# Refining a nanobody against a HigA antidote protein

An aspartate stands beside a cluster of phenylalanines on the target, a HigA-family addiction module antidote protein from Alphaproteobacteria. It places a negative charge at the edge of an otherwise oily patch.

Target sequence: MLKSPITTDDLLPNPHPGAGFREDLFEAGDISIEETAAATGLSVNALNGFLDGTHRVDADFDLRFGRYFGFSKGFFLRLQNAYDLEEVQRAAGAEIDRIQPRVEHAA

Starting nanobody: DVQLVESGGGLVQAGGSLRVSCAASGRISSNGAMGWFRQAPGKEREFVAAITWTYSLTYYADSVKGRFTISRDSAKNTVYLQMNSLKPEDTAVYYCAAGRSVFGFSFSGFGRPDYWGQGTQVTVSS

A model of the two together, with the target as the first chain:
Amino acid sequence: MLKSPITTDDLLPNPHPGAGFREDLFEAGDISIEETAAATGLSVNALNGFLDGTHRVDADFDLRFGRYFGFSKGFFLRLQNAYDLEEVQRAAGAEIDRIQPRVEHAA
Amino acid sequence: DVQLVESGGGLVQAGGSLRVSCAASGRISSNGAMGWFRQAPGKEREFVAAITWTYSLTYYADSVKGRFTISRDSAKNTVYLQMNSLKPEDTAVYYCAAGRSVFGFSFSGFGRPDYWGQGTQVTVSS
Repeated sequence: MLKSPITTDDLLPNPHPGAGFREDLFEAGDISIEETAAATGLSVNALNGFLDGTHRVDADFDLRFGRYFGFSKGFFLRLQNAYDLEEVQRAAGAEIDRIQPRVEHAA
Repeated sequence: DVQLVESGGGLVQAGGSLRVSCAASGRISSNGAMGWFRQAPGKEREFVAAITWTYSLTYYADSVKGRFTISRDSAKNTVYLQMNSLKPEDTAVYYCAAGRSVFGFSFSGFGRPDYWGQGTQVTVSS
């Protein structure tokens, strides 16, 4: 019954909110993770997790990290939402697609 | 390697609108973004707007928020900047840019995009 399956081996990586920042900011730049932690009040563990895709962005993280590096409030929360939706779609999309929408009695 | 070609610049009166385009050749990283910077004479290049590649999430410099809209054509490697309610302060060379992450598009300038276009002049007369 499933639609045309696409295996995860054929999909591009799902870009988590911190993807690419370790290389572009911390490895190439003048700023350390420790300096960032000190300036933002975020823990080194939270920062490493963000960079590795293992720590979810919450509102506190978004506001601190975004202010320090010059991104709009809520930007990283929006990235996290997009990532989470895609992860669920990859894991359970076929099951979700079989849910029948509730249809209002319409004309 | 990514090549970026801008088009659509020009002269417009204050309060008017203008749309610039940027066509990309080559592969944009799934982690990446495309966007626009501008540079007025005697000033440093500054961030204007960016759009993330995979999810088309947008963000803007405060100075253009509400007036400019960045978008992309999902069928093409093309990004657009619709500029409304233009002011003389918007006069600048507008540069298209692409990067492997969103970091290069922060307003603070800590990072820089990996690829740049040649720029297109936008002039807003009073």

Every structure and binding outcome here was computed, and none came from an experiment. Residues are numbered sequentially along each chain, without an antibody numbering scheme.

In the starting model, the binder's CDR1 touched target Ala19, while CDR2 lay against target Pro15 and the helix running from Phe75 to Glu86. CDR3 covered the aspartate, Asp24, and nearby target residues Phe21, Leu25, Phe69 and Phe71. Each step mutated the binder and was compared with the template, the best design up to that point.

## Step 1: Positions 30, 102 and 103

Where Ser30→Tyr, Val102→Met and Phe103→Ile were made, predicted affinity slipped. In the template, Val102 had rested against target Phe75, and Phe103 against target Phe21 and Leu25. Both replacements were still hydrophobic, so shape may have mattered, but the variant could not be placed reliably. The template stayed.

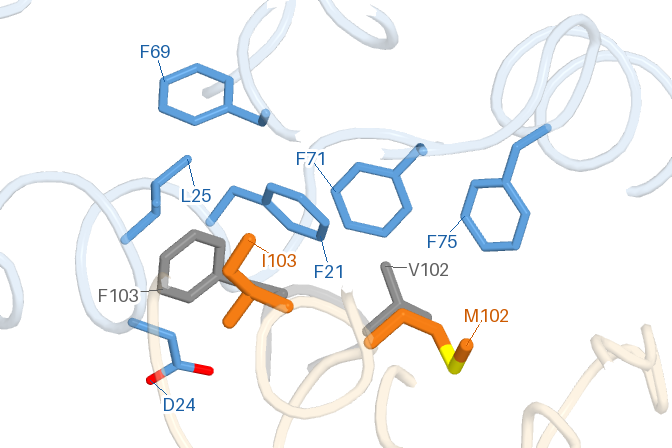
Phe103→Ile and Val102→Met near target Phe21, Leu25 and Phe75, with old side chains gray, new ones orange and target residues blue. Only one of the repeated predictions is pictured each time, with dashes for its possible hydrogen bonds; the text counts only contacts that most of the models share.

## Step 2: Positions 30, 55, 59 and 102

For the variant with Ser30→Tyr, Tyr55→Phe, Tyr59→Met and Val102→Gly, the predicted strength of binding shrank sharply. Tyr55 had hydrogen-bonded to target Asn14, and phenylalanine lacks its hydroxyl. Glycine also removed the side chain that had met target Phe75. Either loss could have contributed, though no dependable pose emerged.

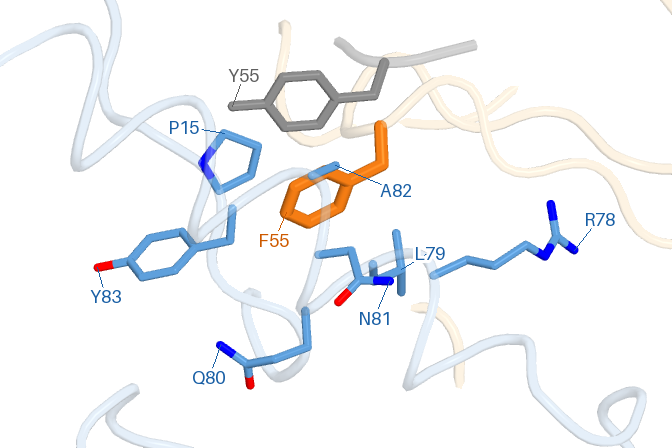
Tyr55→Phe, laid onto the template's pose, near target Pro15, Ala82 and Tyr83.

## Step 3: Positions 30, 102, 103 and 107

The computed binding call for Ser30→Phe, Val102→Phe, Phe103→Leu and Phe107→Gln was a large loss. The mutations moved an aromatic ring from position 103 to 102 and made Phe107, which had lain against target Gly70, polar. With the binding mode uncertain, their effects could not be separated.

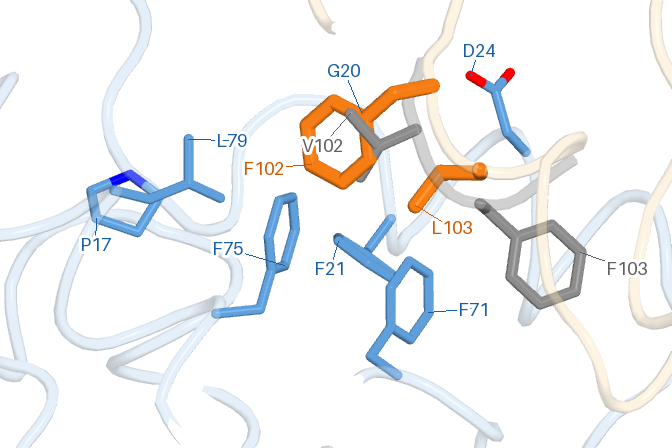
Phe103→Leu and Val102→Phe near target Phe21, Phe71 and Phe75.

## Step 4: Positions 30, 57, 58 and 107

Ser30→Gly, Leu57→Pro, Thr58→His and Phe107→Tyr yielded a much looser predicted binder. Leu57 had contacted target Arg78 and Leu79, and Thr58 had made a backbone hydrogen bond to Arg78. Proline restricts the backbone and may have disturbed this stretch, but there was no trustworthy model to check.

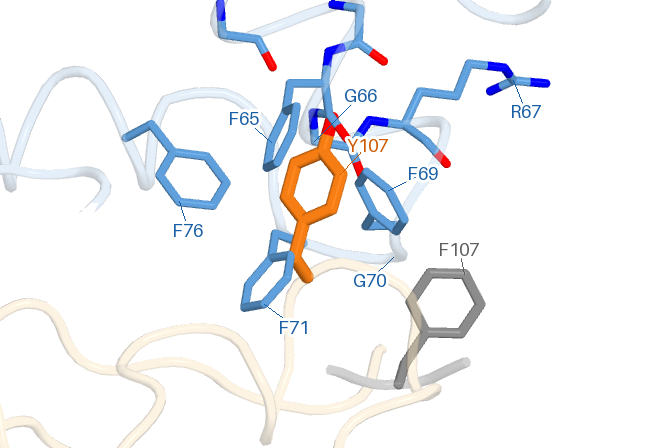
Phe107→Tyr, laid onto the template's pose, near target Phe69, Gly70 and Phe71.

## Step 5: Positions 31, 59, 101 and 103

Asn31→Leu, Tyr59→Phe, Ser101→Lys and Phe103→Tyr seemed, in the model, to diminish affinity. Lys101 formed a salt bridge with target Asp24, and Tyr103 hydrogen-bonded to Asp24 and the backbone of Gly20 and Phe21. However, the binder shifted: Arg100 lost its own bridge to Asp24, position 31 left target Ala19, and Thr54 and Tyr55 left target Pro15. The new bonds apparently did not repay those losses.

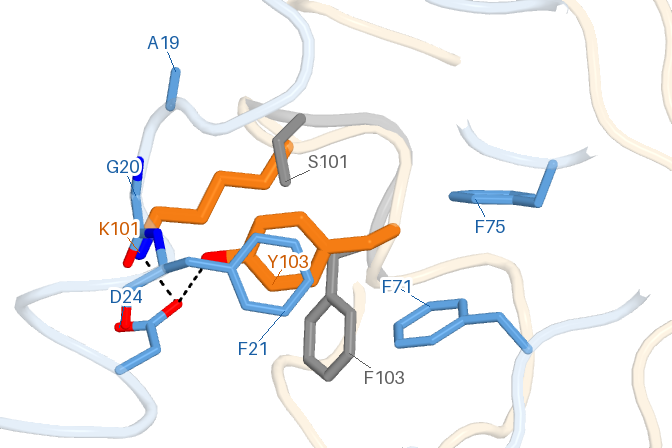
Phe103→Tyr and Ser101→Lys near target Gly20, Phe21 and Asp24, with the old binder laid onto the new pose.

## Step 6: Positions 31, 102, 110 and 111

Where Asn31→Ser, Val102→Pro, Phe110→Arg and Gly111→Arg were made, predicted affinity was roughly preserved. Pro102 reached target Phe21 and Phe71 as well as Phe75, and Arg111 formed a salt bridge with target Asp30. Position 110 gave up its hydrophobic contact with target Ile31 and Phe69. Gains and losses may have cancelled, and the template was retained.

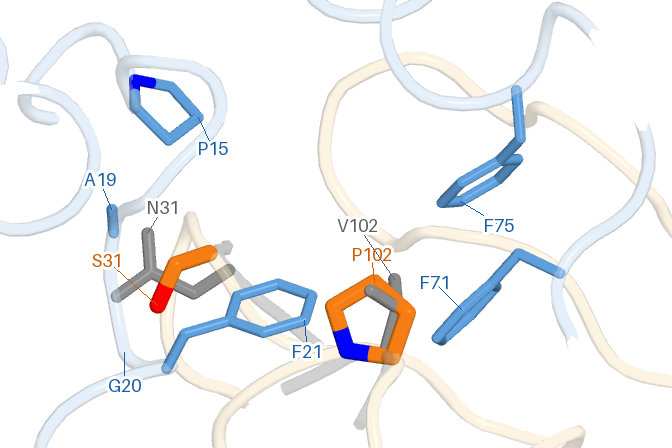
Val102→Pro and Asn31→Ser near target Ala19, Phe21, Phe71 and Phe75.

## Step 7: Positions 100, 103 and 106

For the Arg100→Asn, Phe103→Leu and Ser106→Phe variant, the computed strength of binding shrank. Neutral asparagine could not replace Arg100's salt bridge to target Asp24, and phenylalanine lacked the hydroxyl of Ser106, which had bonded to the backbone of target Phe69. The pose was too uncertain to show which change mattered.

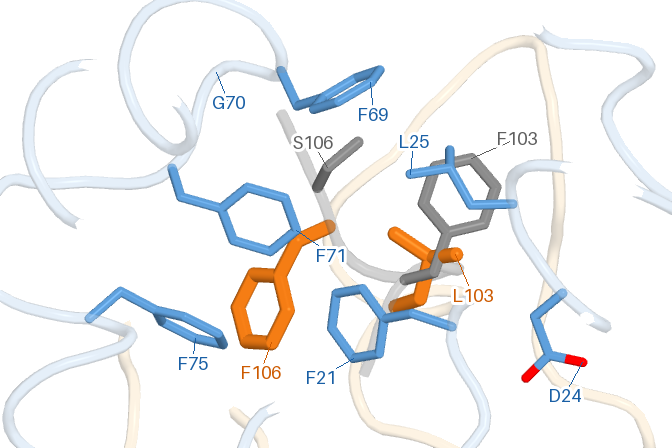
Phe103→Leu and Ser106→Phe near target Phe21, Leu25, Phe69 and Phe71.

## Step 8: Positions 31, 102, 103 and 110

The predicted binding call for Asn31→Arg, Val102→Pro, Phe103→Leu and Phe110→Arg was a loss. The pose moved, with Leu103 still meeting target Phe21 and Leu25, and Arg110 lying against target Ile31 and Phe69. A charge on that oily surface may have been costly. Two of these mutations had been tolerated in step 6, so their companions probably mattered too.

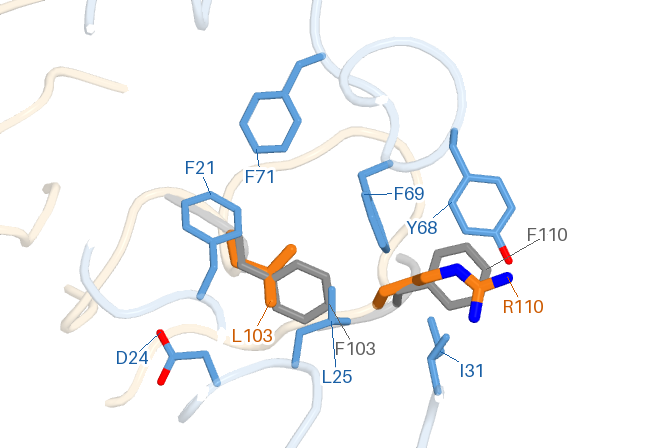
Phe103→Leu and Phe110→Arg near target Phe21, Leu25, Ile31 and Phe69.

## Step 9: Positions 30, 57, 59 and 103

Ser30→Ala, Leu57→Ile, Tyr59→Leu and Phe103→Trp yielded a much tighter predicted binder. Trp103 kept target Phe21 and Leu25 and extended to Asp24, Phe69 and Phe71, its broad double ring spanning the hydrophobic patch. Ile57 added target Phe75, Leu59 kept the old tyrosine's partners, and Ala30 remained peripheral. The salt bridge from Arg100 to target Asp24 disappeared.

Fuller hydrophobic packing was the likeliest explanation, although no mutation was tested alone. All four were carried forward as the new template.

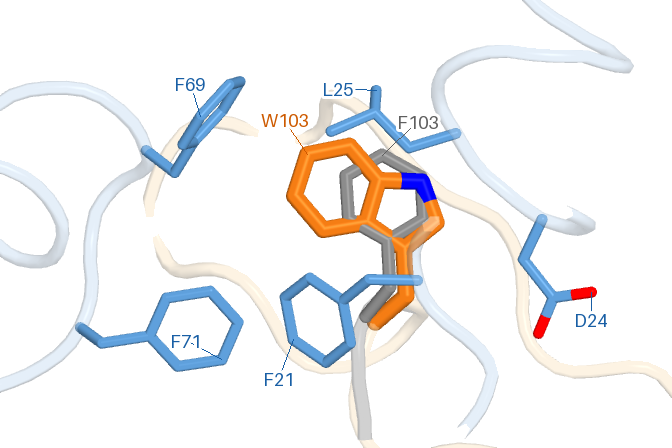
Phe103→Trp among target Phe21, Asp24, Leu25, Phe69 and Phe71.

## Step 10: Positions 102, 103, 106 and 110

Val102→Asn, Trp103→Arg, Ser106→Ala and Phe110→Val seemed to diminish modelled affinity. Arg103 bonded to the backbone of target Asp24 but did not reach Phe69 or Phe71, and Ala106 lost the hydrogen bond to Phe69. Asn102 put a polar amide against target Phe21 and Phe75. Arg100's salt bridge returned, evidently without compensating.

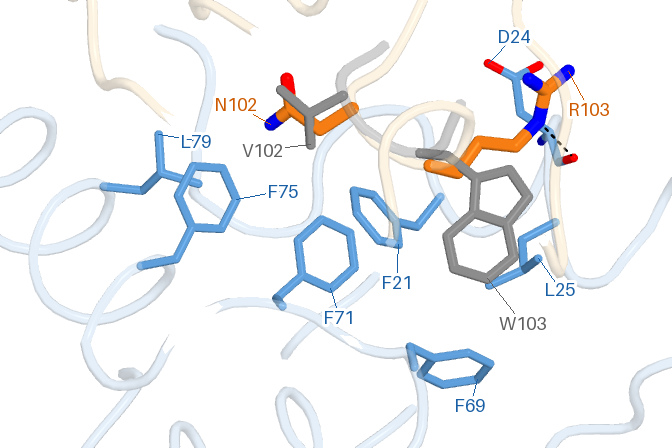
Trp103→Arg and Val102→Asn near target Phe21, Asp24 and Phe75.

## Step 11: Positions 57, 102 and 103

Where Ile57→Met, Val102→Phe and Trp103→Ile were made, predicted affinity fell steeply. Phe102 gained target Phe71 and Leu79, while the smaller Ile103 lost Phe69 and Phe71. In CDR2, Thr52 left target Phe75 and Thr58 lost its bond to target Arg78. Bulk at 102 appeared to be a poor substitute for bulk at 103.

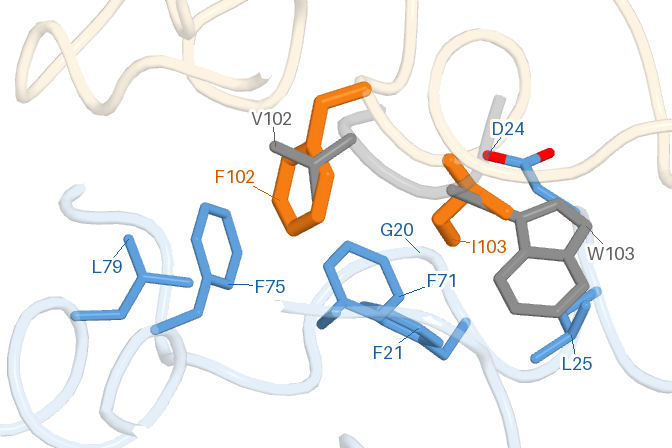
Trp103→Ile and Val102→Phe near target Phe21, Leu25, Phe71 and Phe75.

## Step 12: Positions 30, 31, 53 and 57

For the variant with Ala30→Ser, Asn31→Arg, Trp53→Leu and Ile57→Leu, the expected strength of binding shrank. Returning to leucine at 57 removed the contact with target Phe75, suggesting that isoleucine's branching fitted better. Arg31 added target Gly20, but Ser101 lost it, and Tyr55 left target Pro15. Neither residue at 53 made lasting contact with the target, so any effect there was probably indirect.

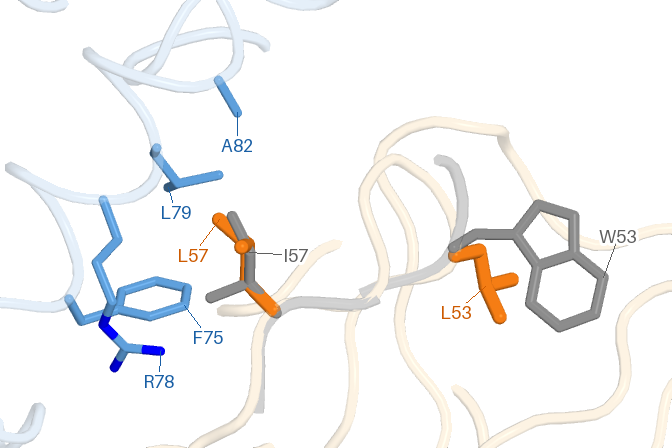
Ile57→Leu and Trp53→Leu near target Phe75, Arg78 and Leu79.

## Step 13: Positions 30, 55, 103 and 110

The computed binding call for Ala30→Ser, Tyr55→Gly, Trp103→Phe and Phe110→Arg was a heavy loss. Glycine removed the ring that had lain against target Pro15 and Ala82, while phenylalanine offered the hydrophobic patch less surface than tryptophan. Weakening two loops together may explain why no convincing pose was found.

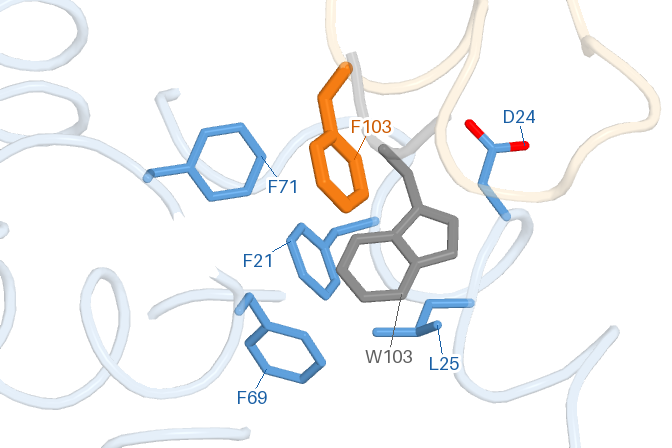
Trp103→Phe near target Phe21, Leu25, Phe69 and Phe71.

## Step 14: Positions 31, 58 and 108

Asn31→Lys, Thr58→Val and Ser108→Tyr yielded a tighter predicted binder. Ser108 had only grazed target Phe69 and Gly70, whereas Tyr108 lay against both and hydrogen-bonded to the backbone of target Arg67. A ring tipped with a hydroxyl plausibly suited this loop, which offered both packing surface and backbone partners.

Lys31 added target Gly20 to its contact with Ala19, and Val58 kept the backbone bond to target Arg78, although Phe110 left target Ile31. The credit could not be divided, and all three mutations entered the template.

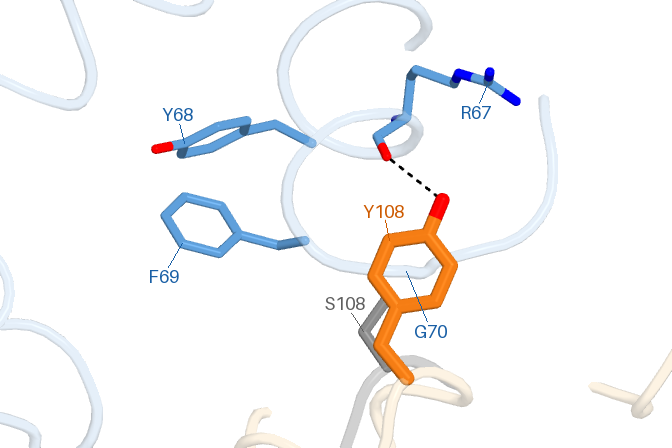
Ser108→Tyr beside target Arg67, Tyr68, Phe69 and Gly70.

## Step 15: Positions 28, 55, 106 and 108

Ile28→Phe, Tyr55→Leu, Ser106→Asn and Tyr108→Asp seemed to diminish computed affinity greatly. Leu55 had no hydroxyl to offer target Asn14, and Asp108 put a short, charged side chain where a ring had covered target Phe69 and Gly70. These were plausible costs, but the binder's placement was unresolved.

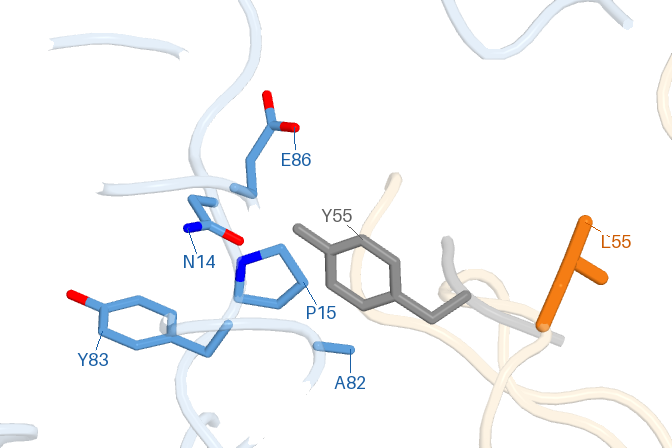
Tyr55→Leu, laid onto the template's pose, near target Asn14, Pro15, Ala82 and Glu86.

## Step 16: Positions 30, 59, 101 and 105

Where Ala30→His, Leu59→Val, Ser101→Pro and Phe105→Ile were made, predicted affinity dropped sharply. Proline could not donate the hydrogen bond that Ser101 had made to target Asp24, and valine had less reach than Leu59 toward target Phe71 and Phe75. No reliable pose was available to confirm either explanation.

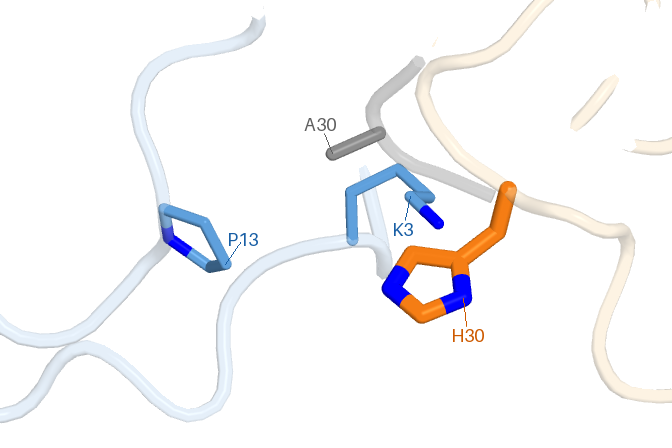
Ala30→His, laid onto the template's pose, near target Lys3 and Pro13.

## Step 17: Positions 29, 31 and 54

For the Ser29→Tyr, Lys31→Tyr and Thr54→Ile variant, the modelled strength of binding shrank considerably. Tyr31 exchanged target Ala19 and Gly20 for Leu12, Pro13, Pro15 and Arg90, and Ile54 lost Pro15. The binder shifted, costing Trp103 its contact with target Leu25 and Tyr108 its bond to target Arg67. Bulk in CDR1 may have pulled CDR3 out of position.

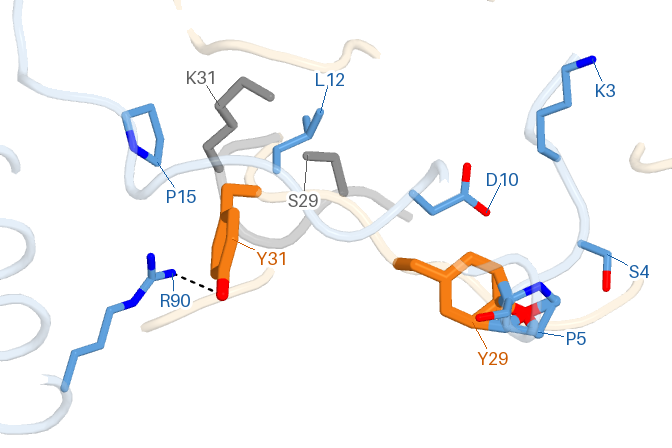
Lys31→Tyr and Ser29→Tyr near target Leu12, Pro15 and Arg90, with the old binder laid onto the new pose.

## Step 18: Positions 31, 103, 105 and 107

The predicted binding call for Lys31→Thr, Trp103→Met, Phe105→Val and Phe107→Ser was a loss. Met103 reached the same target residues as tryptophan. Ser107, however, lost the backbone pairing with target Gly70 and the packing across Gly70, Phe71 and Ser72. The neighboring hydrogen bonds from Ser106 and Tyr108 also vanished, suggesting that Phe107 had helped hold this segment in place.

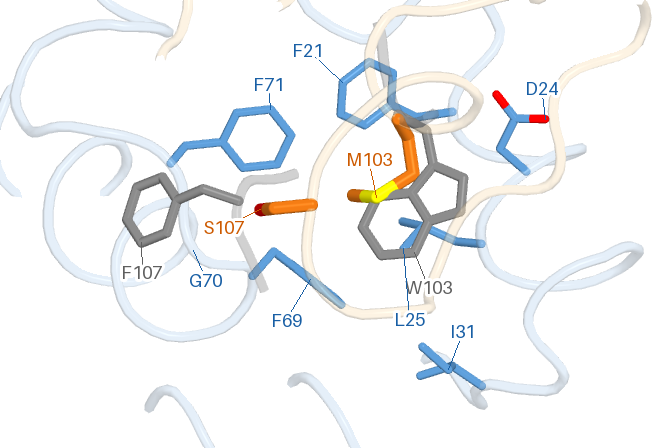
Trp103→Met and Phe107→Ser near target Phe21, Phe69, Gly70 and Phe71.

## Step 19: Positions 27, 54, 55 and 57

Arg27→Val, Thr54→Leu, Tyr55→Lys and Ile57→Val yielded a far looser predicted binder. Lysine removed the ring that had met target Pro15, Ala82 and Glu86, and valine shortened the side chain facing target Phe75 and Leu79. The pose was doubtful, so these causes remained conjecture, and the template stayed.

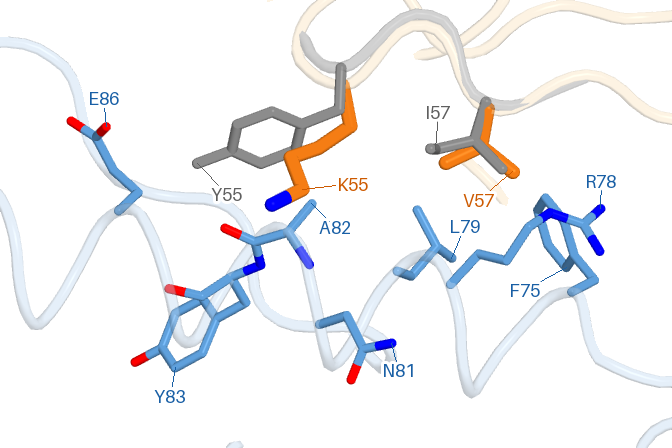
Tyr55→Lys and Ile57→Val, laid onto the template's pose, near target Phe75, Leu79, Ala82 and Glu86.

## The resulting design

The best design came from step 14 and carried Ser30→Ala, Asn31→Lys, Leu57→Ile, Thr58→Val, Tyr59→Leu, Phe103→Trp and Ser108→Tyr. Its interface was modelled with confidence, and it was predicted to bind far better than the start.

Final sequence: DVQLVESGGGLVQAGGSLRVSCAASGRISAKGAMGWFRQAPGKEREFVAAITWTYSIVLYADSVKGRFTISRDSAKNTVYLQMNSLKPEDTAVYYCAAGRSVWGFSFYGFGRPDYWGQGTQVTVSS

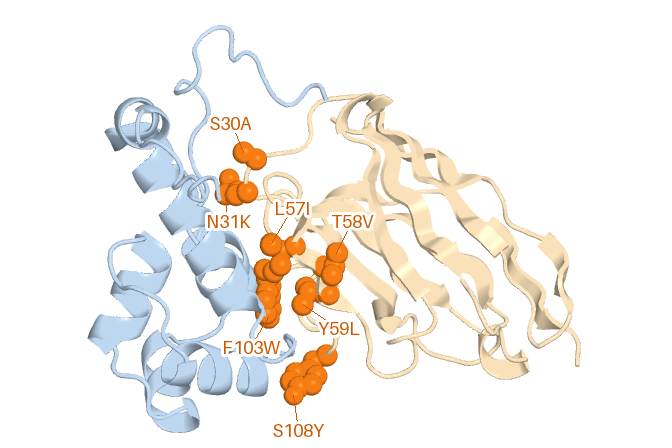
The whole final complex, with the target pale blue, the binder pale orange and side chains that differ from the start as orange spheres.

## What this target wants from a binder

Because mutations always came in groups, these preferences are inferences. In CDR3, the predictions favored a large aromatic at 103, with tryptophan spanning target Phe21, Leu25, Phe69 and Phe71, beside a compact hydrophobic residue at 102. They also favored Ser106, Phe107 and Tyr108, which together packed against and hydrogen-bonded to the target backbone from Arg67 to Gly70. A hydrogen bond from Ser101 appeared sufficient for target Asp24, as the best design had no salt bridge there.

In CDR2, the predictions favored the branched hydrophobic Ile57 and Leu59 around target Phe75, a backbone bond from position 58 to target Arg78, and Tyr55 against target Asn14 and Pro15. Every variant that replaced Tyr55 was predicted to bind far worse. In CDR1, they favored a small residue at 30 and a flexible lysine at 31.

The changes to avoid, by these predictions, were rings at positions 29 to 31, prolines at 57 or 101, smaller side chains at 103 or 107, and new polar contacts gained at the expense of hydrophobic packing or the established pose.